User: Which surface of this Acidobacteriota cyclase family protein does the 87-residue minibinder cover?

Target: MPPQRLFAPLVVMDLSSHAHDHADYQVSMEDIAAWEKLNGAIPPGAVVMAYTGWCSRWNEPKAYRNADAKGAMHFPGYGEDAAKFLVEARQIVGLGIDTLSIDYGVSPNYPVHRFVLAHGVYQLENVANLNLVPATGAQVVVAPLKVEGGSGAPVRILALVH

Starting binder: RERRFEEFDRRFDRVAEEANRDPDNDPSGIRIVMLTAWIKFDPDDNWEALIEMMKEAIKALKEWAKENGVDLSELVEILREILRARQ

Here is the predicted structure of the unmutated complex.
């Protein structure tokens, strides 16, 4: 398993057409397979990002959280099998998404969170501007700006497109 | 209030702006896209492990820049200053 990296190859899966009108969308093994058919295998040590289009809601907090009457939030995330494949078969170092969580909003018990953390894969949430990054060929620099107690912190991420 | 980190953030913006001004005619040939995010590590996050990851990232970035003929010296210096501020 490649060591954790804050400078790594960057992969962006554009799933915005699949997630359109599907707030409970889960990134699937089919999504990954189709992406790799067009772009080649995800390299070991990559950071993988899903672009769902959800980031367009960022300036409307109610629409971004998308909570129903019971307070459950509906937004896309990764399916369990997809996340497991990326970690185990592609040896990624980071998993990101343009929504509030790598688990889809109504996911029970956060299975993707628990899995990737157990394997030392860092999570990037609320990612902006993924529509400006090509599917492959970019590098990413992950620069934590503040690291204090707790499980998350604001971070600056720079995609270097050569 | 994290004024030091906000200053680093502004410096990142400036580096990206300069790199993007004319990417086709820029000697570096690089475009920088700023992504805003929240990061989560293992709940047992080790401060020393994060520092080592940053050191490895700086080393790898310098090597990548050299191999690709791009000038990322300002970005490297910002990362080094962030690293120093945390040690």
């Amino acid at each position: 398993m490649p060591p954790q990296r804050l400078f790594a190859p960057l992969v962006v899966m554009d799933l915005s057409s699949h997630a359109h009108d599907h707030a409970d969308y889960q990134v699937s093994m089919e999504d990954i397979a189709a992406w790799e058919k067009l772009n080649g295998a995800i390299p070991p040590g990559a950071v993988v990002m899903a672009y769902t289009g959800w980031c367009s809601r960022w300036n409307e907090p109610k629409a971004y959280r998308n909570a129903d009457a019971k307070g459950a939030m509906h937004f896309p995330g990764y399916g369990e099998d997809a996340a497991k494949f990326l970690v185990e078969a592609r040896q990624i170092v980071g998993l990101g998404i343009d929504t509030l969580s790598i688990d889809y909003g109504v996911s029970p018990n956060y299975p993707v969170h628990r899995f990737v953390l157990a394997h030392g894969v860092y999570q990037l949430e609320n990612v902006a501007n993924l529509n400006l990054v090509p599917a492959t060929g970019a590098q990413v620099v992950v620069a934590p700006l503040k690291v204090e107690g707790g499980s998350g912190a604001p971070v600056r991420i720079l995609a270097l497109v050569h | 209030r994290e004024r030091r980190f906000e200053e680093f953030d502004r410096r990142f913006d400036r580096v990206a702006e300069e790199a993007n001004r004319d990417p086709d005619n820029d000697p570096s040939g690089i475009r920088i896209v700023m992504l805003t995010a929240w990061i989560k590590f293992d709940p047992d996050d080790n401060w020393e492990a994060l520092i080592e990851m940053m050191k490895e990232a700086i080393k790898a970035l310098k090597e990548w820049a050299k191999e690709n003929g791009v000038d990322l010296s300002e970005l490297v210096e910002i990362l080094r200053e962030i690293l120093r501020a945390r040690q």

Expert: A largely hydrophobic patch of strands and loops. The binder's strand, residues 31 to 40, pairs with the backbone of target segments Gln123 to Ala128 and Ala153 to Val161. Its helices cover target Leu6, Phe7, Val141, Leu145 and Arg156. All structures and binding outcomes here are computed predictions, not measurements.

User: Would the binder bind better or worse after Met54Phe and Leu72Tyr?

Expert: Neither; predicted binding is similar. In the second helix, Phe54 trades target Leu6 for Ala143 and Pro144, while loop residue Tyr72 lies against target Leu160 and hydrogen-bonds to His162. The new contacts bring no evident benefit, so the starting sequence remains the working design.

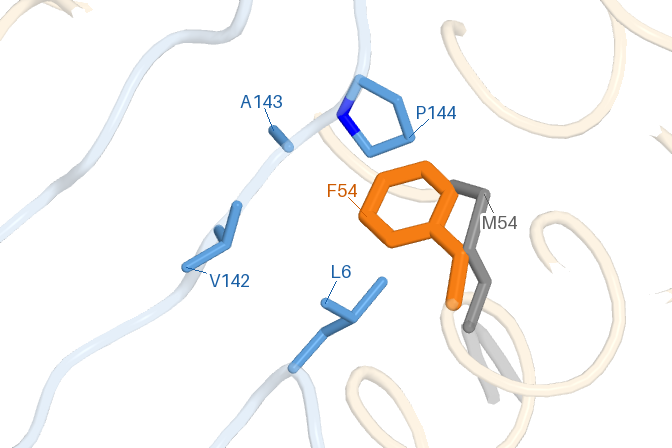
Met54Phe, with the old side chain gray, the new one orange, and target Leu6, Ala143 and Pro144 blue. Only one of the repeated predictions is pictured each time, with dashes for its possible hydrogen bonds; the text goes by what most predictions agree on, which may be fewer bonds.

User: Does a candidate with Arg31Thr, Ile39Glu and Leu72Ala lose or gain affinity?

Expert: Neither, as modelled, so it is set aside. Strand residue Ile39 touches target Tyr122, Leu124, Ala153 and Val155; charged glutamate keeps only Val155. Thr31 retains just its backbone pairing, and Ala72 has no steady contact. These losses leave the unchanged outcome unexplained.

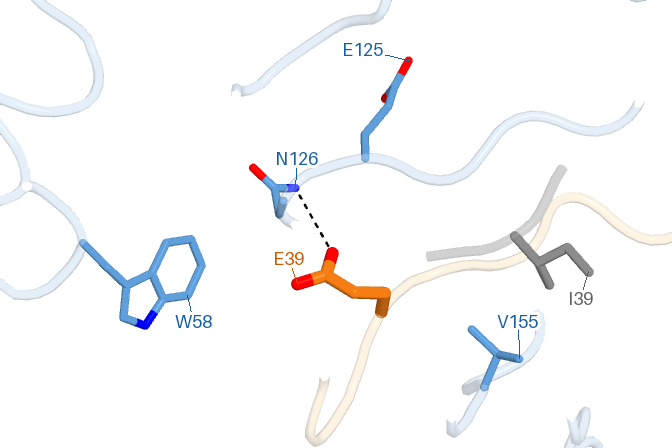
Ile39Glu, with the old binder overlaid on the new pose, near target Glu125, Asn126 and Val155.

User: Should Arg31Ser with Leu61Phe be avoided?

Expert: Yes, predicted binding drops. At the strand's start, Ser31 loses arginine's hydrogen bond to the target's Leu132 backbone. In the second helix, Phe61 keeps target Phe7 and Val141 and adds Leu160. Since the previous candidate tolerates losing that arginine, crowding by the ring seems the likelier cause.

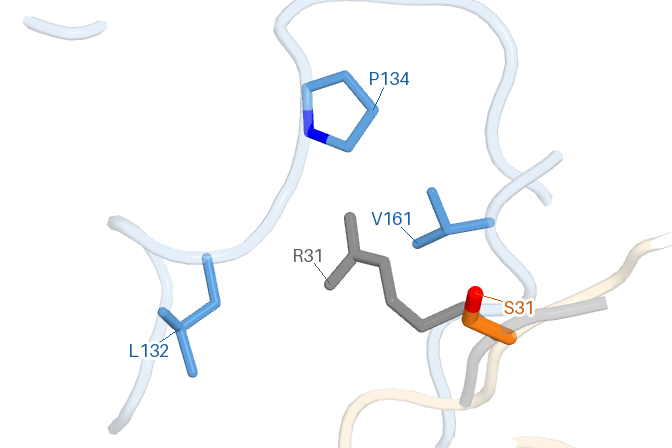
Arg31Ser beside target Leu132, Pro134 and Val161.

User: True or false: Val33Tyr, Ala37Trp and Ala60Phe together change binding very little.

Expert: False; modelled binding deteriorates. Strand residue Ala37 fits against target Val127 and Ile157 and pairs with Val155, whereas tryptophan abandons these for Arg156. Tyr33 swaps target Val133 for Val161, and Phe60 stays on target Phe7. Bulky rings may disturb the strand pairing, though no mutation is isolated.

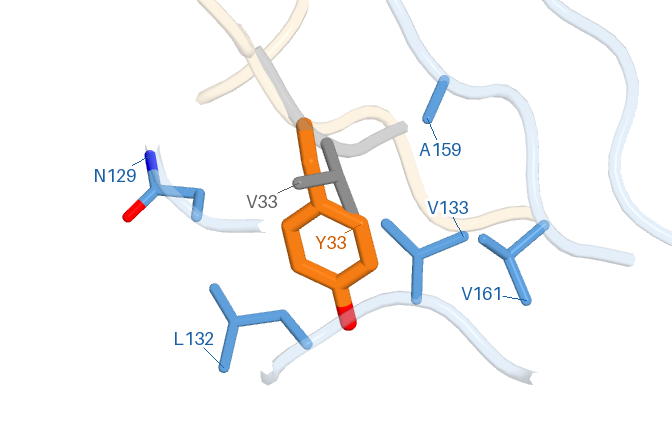
Val33Tyr among target Leu132, Val133, Ala159 and Val161.

User: What is the expected effect of Phe8Tyr, Val33Thr and Leu79Trp?

Expert: They are expected to diminish binding. Tyr8 still only grazes target Leu145, and Trp79 reaches target Leu6 as well as Val141. Thr33 keeps valine's contacts but brings a hydroxyl to hydrophobic target Leu132 and Val133. That mismatch could be costly, but the contacts identify no clear cause.

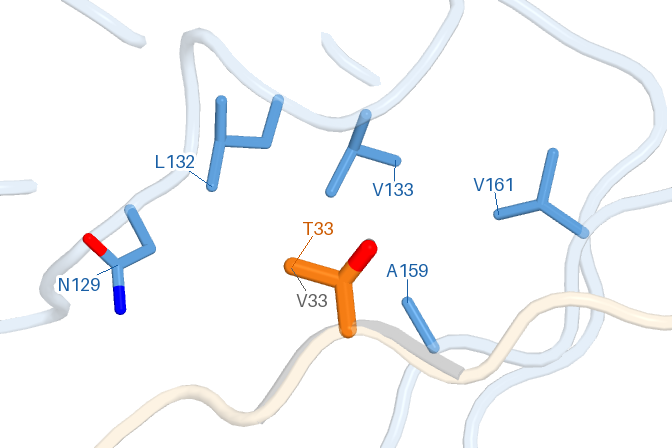
Val33Thr near target Leu132, Val133 and Ala159.

User: Would binding be better or worse after Arg31Ser and Leu35Met?

Expert: Better, by prediction, and this becomes the working design. Mid-strand, Leu35 touches target Val127, Asn129 and Ile157; methionine keeps those and adds Ala128, Leu130, Val133 and Ala159. Its longer, flexible chain probably fills this hydrophobic pocket more fully. Ser31 again sheds arginine's side-chain contacts, making it the less likely contributor.

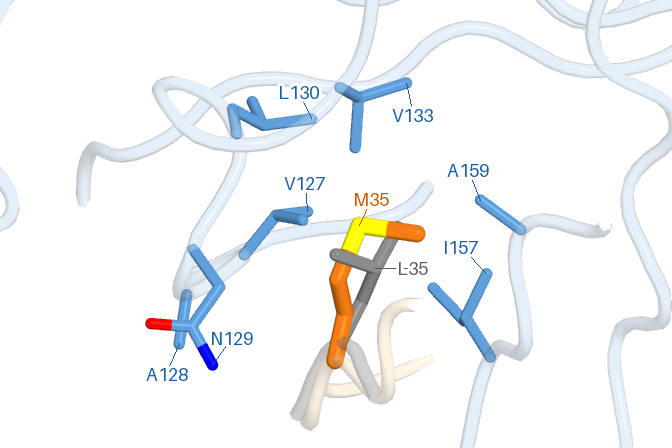
Leu35Met among target Val127, Leu130, Val133, Ile157 and Ala159.

User: Do Phe5Met, Ile30Thr and Arg86Leu lose or gain affinity relative to that design?

Expert: Neither is predicted, so they are not kept. In the first helix, Met5 adds target Pro154. Loop residue Thr30 replaces packing with a hydrogen bond to target His162. In the last helix, Leu86 still touches target Lys146 but loses arginine's hydrogen bonds to the backbone. Gains and losses may cancel.

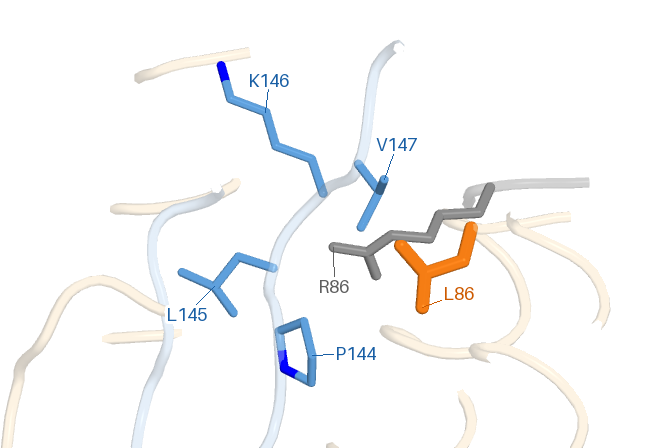
Arg86Leu beside target Pro144, Leu145, Lys146 and Val147.

User: Should Phe12Trp with Ile32Leu be avoided?

Expert: Yes, predicted binding drops sharply. Trp12, in the first helix, keeps target Arg156 and Leu158 and adds Ala143. Strand residue Leu32 retains target Leu158 and Leu160, while binder Trp47 loses target Glu148. This hardly explains so large a fall; a bigger ring and altered branching may fit poorly together around target Leu158.

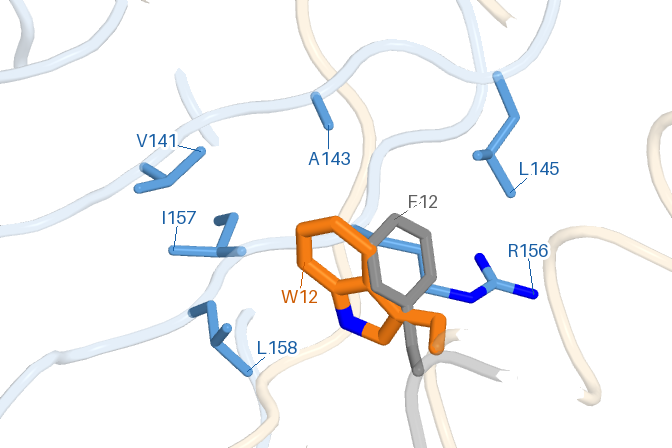
Phe12Trp near target Ala143, Arg156 and Leu158.

User: True or false: Phe5Met with Met34Tyr changes binding very little.

Expert: True, as modelled, and the working design stands. Strand residue Met34 rests against target Arg156; tyrosine also hydrogen-bonds to it and reaches Leu158. Met5 exchanges target Lys146 for Pro154. The added hydrogen bond may merely replace one with water.

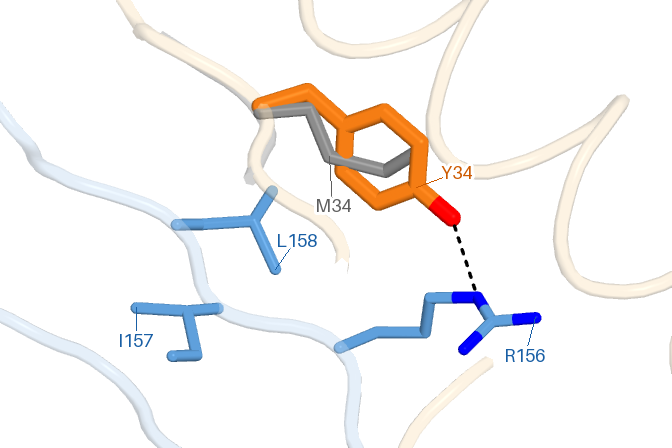
Met34Tyr beside target Arg156, Ile157 and Leu158.

User: What should I expect from Phe5Met, Trp38Arg and Ile82Met?

Expert: They are expected to enhance binding, and all three join the working design. On the strand, Arg38 gives up tryptophan's packing against target Gly152 and Pro154 but hydrogen-bonds to the Gly152 backbone. In the last helix, Met82 settles onto target Ala143 and Leu145, where isoleucine hardly reaches the surface. Met5 keeps only target Leu145. Its earlier appearances are neutral, which points toward Arg38, Met82 or both.

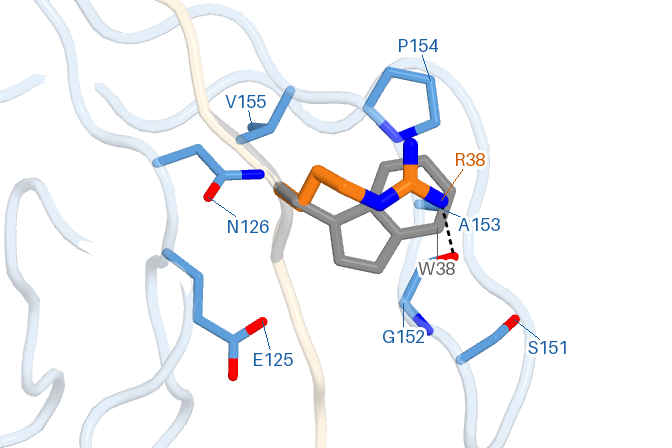
Trp38Arg near target Glu125, Gly152, Ala153 and Pro154.

User: Would the binder do better or worse with Met34Phe and Thr36Ser?

Expert: Worse, the prediction suggests. Both strand positions keep their backbone hydrogen bonds, but Phe34 shifts from target Leu158 to Arg156, and Ser36, lacking threonine's methyl group, loses its own contact with that arginine. Thinner packing is a plausible cause, from either mutation.

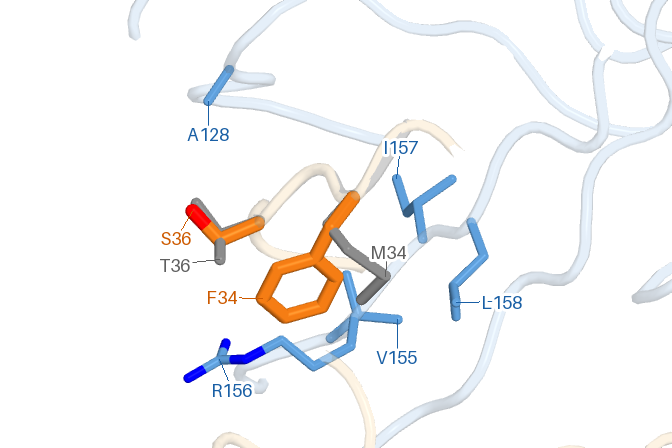
Thr36Ser and Met34Phe near target Ala128, Arg156 and Leu158.

User: Does the candidate with Ile30Phe, Asp42Leu and Leu61Ile lose or gain affinity?

Expert: Computed affinity stays about level, so nothing carries forward. Phe30 adds target His162 to Leu160, while loop position 42 goes from marginal contact to none that persists. Ile61 touches target Phe7 and Val141 as leucine does, suggesting this similarly sized side chain fits.

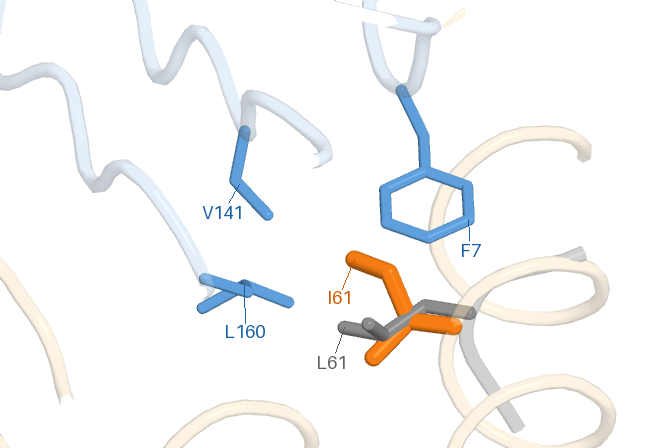
Leu61Ile beside target Phe7, Val141 and Leu160.

User: Should I avoid Ile32Gln with Asp45Asn?

Expert: Yes, modelled binding falls. Gln32 still lies on target Leu158 and Leu160, but puts a polar amide where isoleucine offers hydrocarbon. Neutral Asn45 loses the loop's salt bridge to target Arg5. Either change could account for the decline.

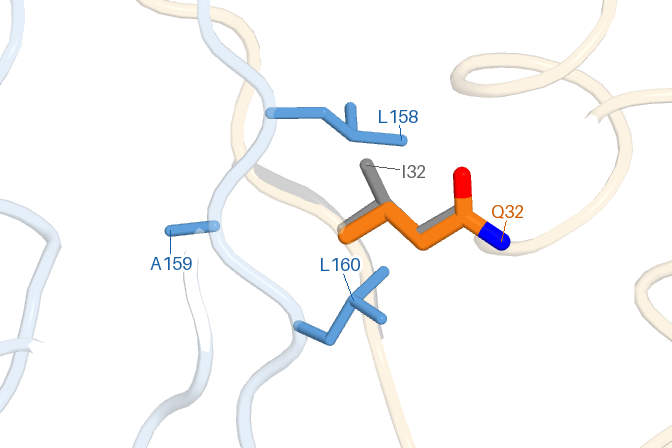
Ile32Gln against target Leu158, Ala159 and Leu160.

User: True or false: Ile30Val, Leu61Ile and Leu72Glu make little difference.

Expert: False; predicted binding weakens. Val30 adds target His162, Ile61 keeps its partners, and Glu72 loses a faint contact with target Leu160. Earlier neutral candidates include Ile61, Tyr72 and Ala72, so suspicion falls on the new charge near a hydrophobic patch or on the smaller Val30. The contacts do not settle it.

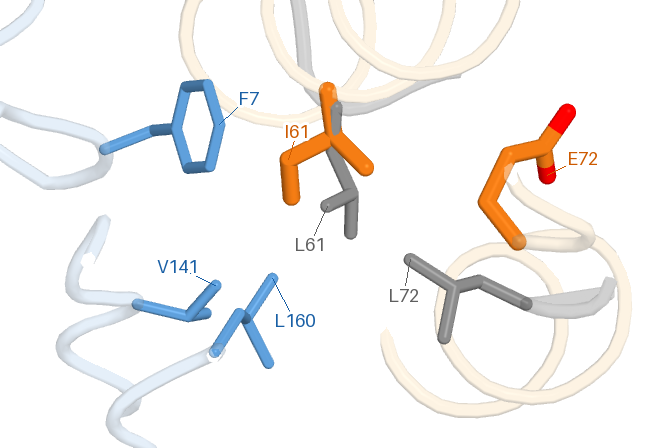
Leu61Ile and Leu72Glu with target Phe7, Val141 and Leu160.

User: What is the expected effect of Phe12Leu and Ala37Gly?

Expert: Essentially none is expected, and the working design stays. Leu12 keeps target Arg156 but releases Leu158. Gly37 loses target Val127 while preserving backbone pairing with Val155, which suggests that alanine's methyl group is dispensable here.

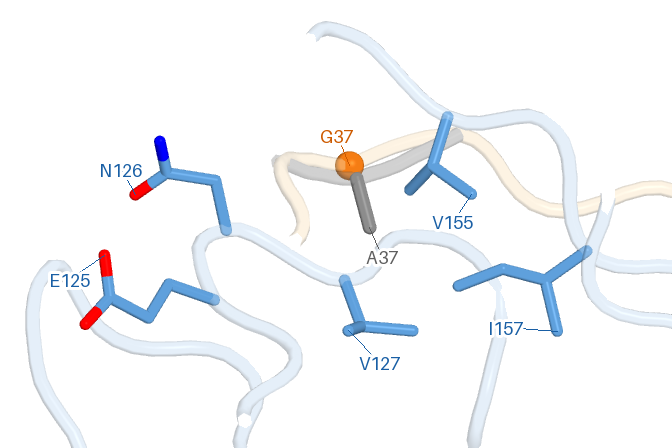
Ala37Gly near target Val127, Val155 and Ile157.

User: Would binding be better or worse after Met35Thr and Ala37Lys?

Expert: Far worse, by prediction. Short, polar Thr35 gains a hydrogen bond to the target's Ile157 backbone but no longer reaches Val133 or Ala159. Lys37 leaves target Val127 for Trp58 and loses its pairing with Val155; binder Thr36 also unpairs from target Ala128. An underfilled pocket and a long, charged side chain in a tight site probably loosen the strand.

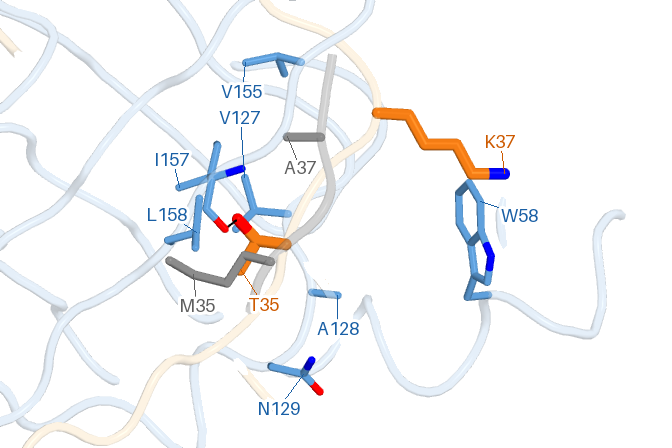
Met35Thr and Ala37Lys with target Trp58, Val127, Val155 and Ile157.

User: Do Asp13Tyr and Arg86Glu bring a loss or gain of affinity?

Expert: Neither, as computed, so they are left out. Tyr13 forfeits a salt bridge from the first helix to target Arg156. Glu86 replaces hydrogen bonds to the target's Pro144 and Leu145 backbone with one to that of Lys146. Neither original charge appears essential.

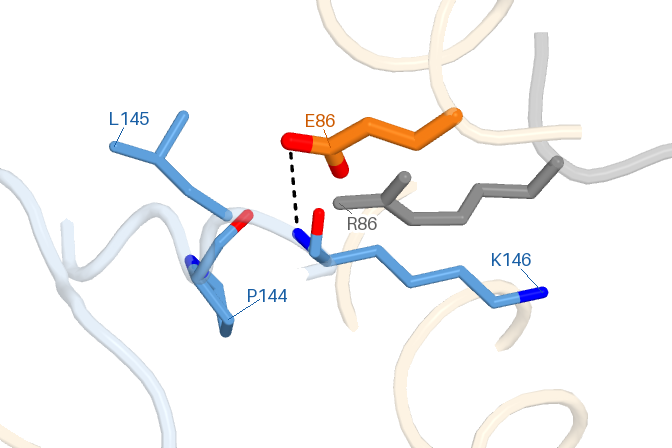
Arg86Glu beside target Pro144, Leu145 and Lys146.

User: Should Asp9Ala with Phe12Leu be avoided?

Expert: No, the pair boosts predicted binding and enters the working design. In the first helix, Ala9 trades a salt bridge with target Arg156 for packing against Leu145, while binder Asp13 still pairs with that arginine. Leu12 again releases target Leu158. Because Phe12Leu is neutral alongside Ala37Gly, Ala9 may be what helps, by offering the target's leucine a nonpolar neighbour, though it is never tested alone.

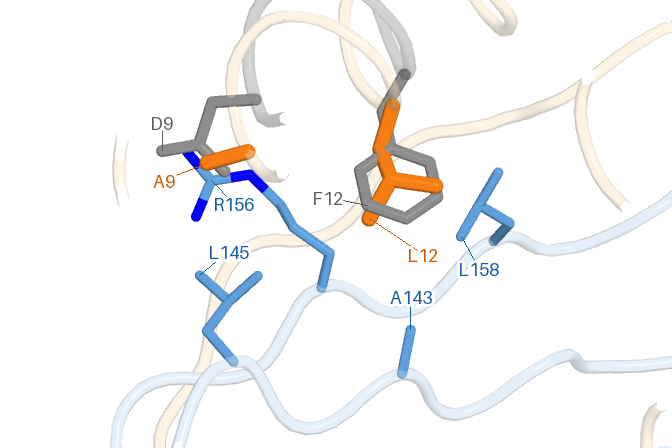
Phe12Leu and Asp9Ala near target Leu145, Arg156 and Leu158.

User: Which design is best overall?

Expert: That one, which is predicted to bind far better than the start. It carries Phe5Met, Asp9Ala, Phe12Leu, Arg31Ser, Leu35Met, Trp38Arg and Ile82Met, and its interface is modelled with confidence.

Final binder: RERRMEEFARRLDRVAEEANRDPDNDPSGISIVMMTARIKFDPDDNWEALIEMMKEAIKALKEWAKENGVDLSELVEILREMLRARQ

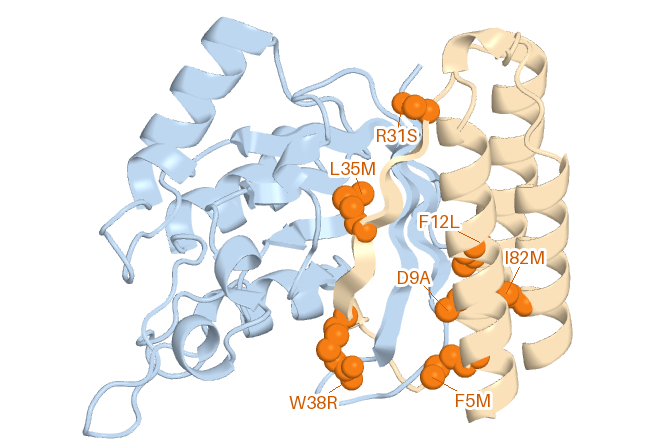
The final complex, with the target pale blue, the binder pale orange and the mutated side chains as orange spheres.

User: What does this target want from a binder?

Expert: The predictions favor a well-paired strand from binder position 31 to 40, although grouped mutations make each individual preference an inference. Along it, they favor hydrophobic Ile32 and Val33, a long, flexible Met35 in the pocket by target Val133 and Ala159, Thr36 against target Arg156, and alanine or glycine at 37. Polar contacts suit the far end, where Arg38 bonds to the target backbone and Lys40 forms a salt bridge with target Glu125.

On the helices, they favor modest nonpolar side chains: Met5, Ala9 and Met82 around target Leu145, and leucines at 61 and 79 against target Val141. Binder positions 31 and 86 appear tolerant.

They disfavor combinations that put bulk at binder position 37, polar side chains at 32, 33 or 35, or larger rings at 12, 61 or 79. Extra contacts alone do not reliably improve predicted binding; a close fit that preserves the strand pairing seems to matter more.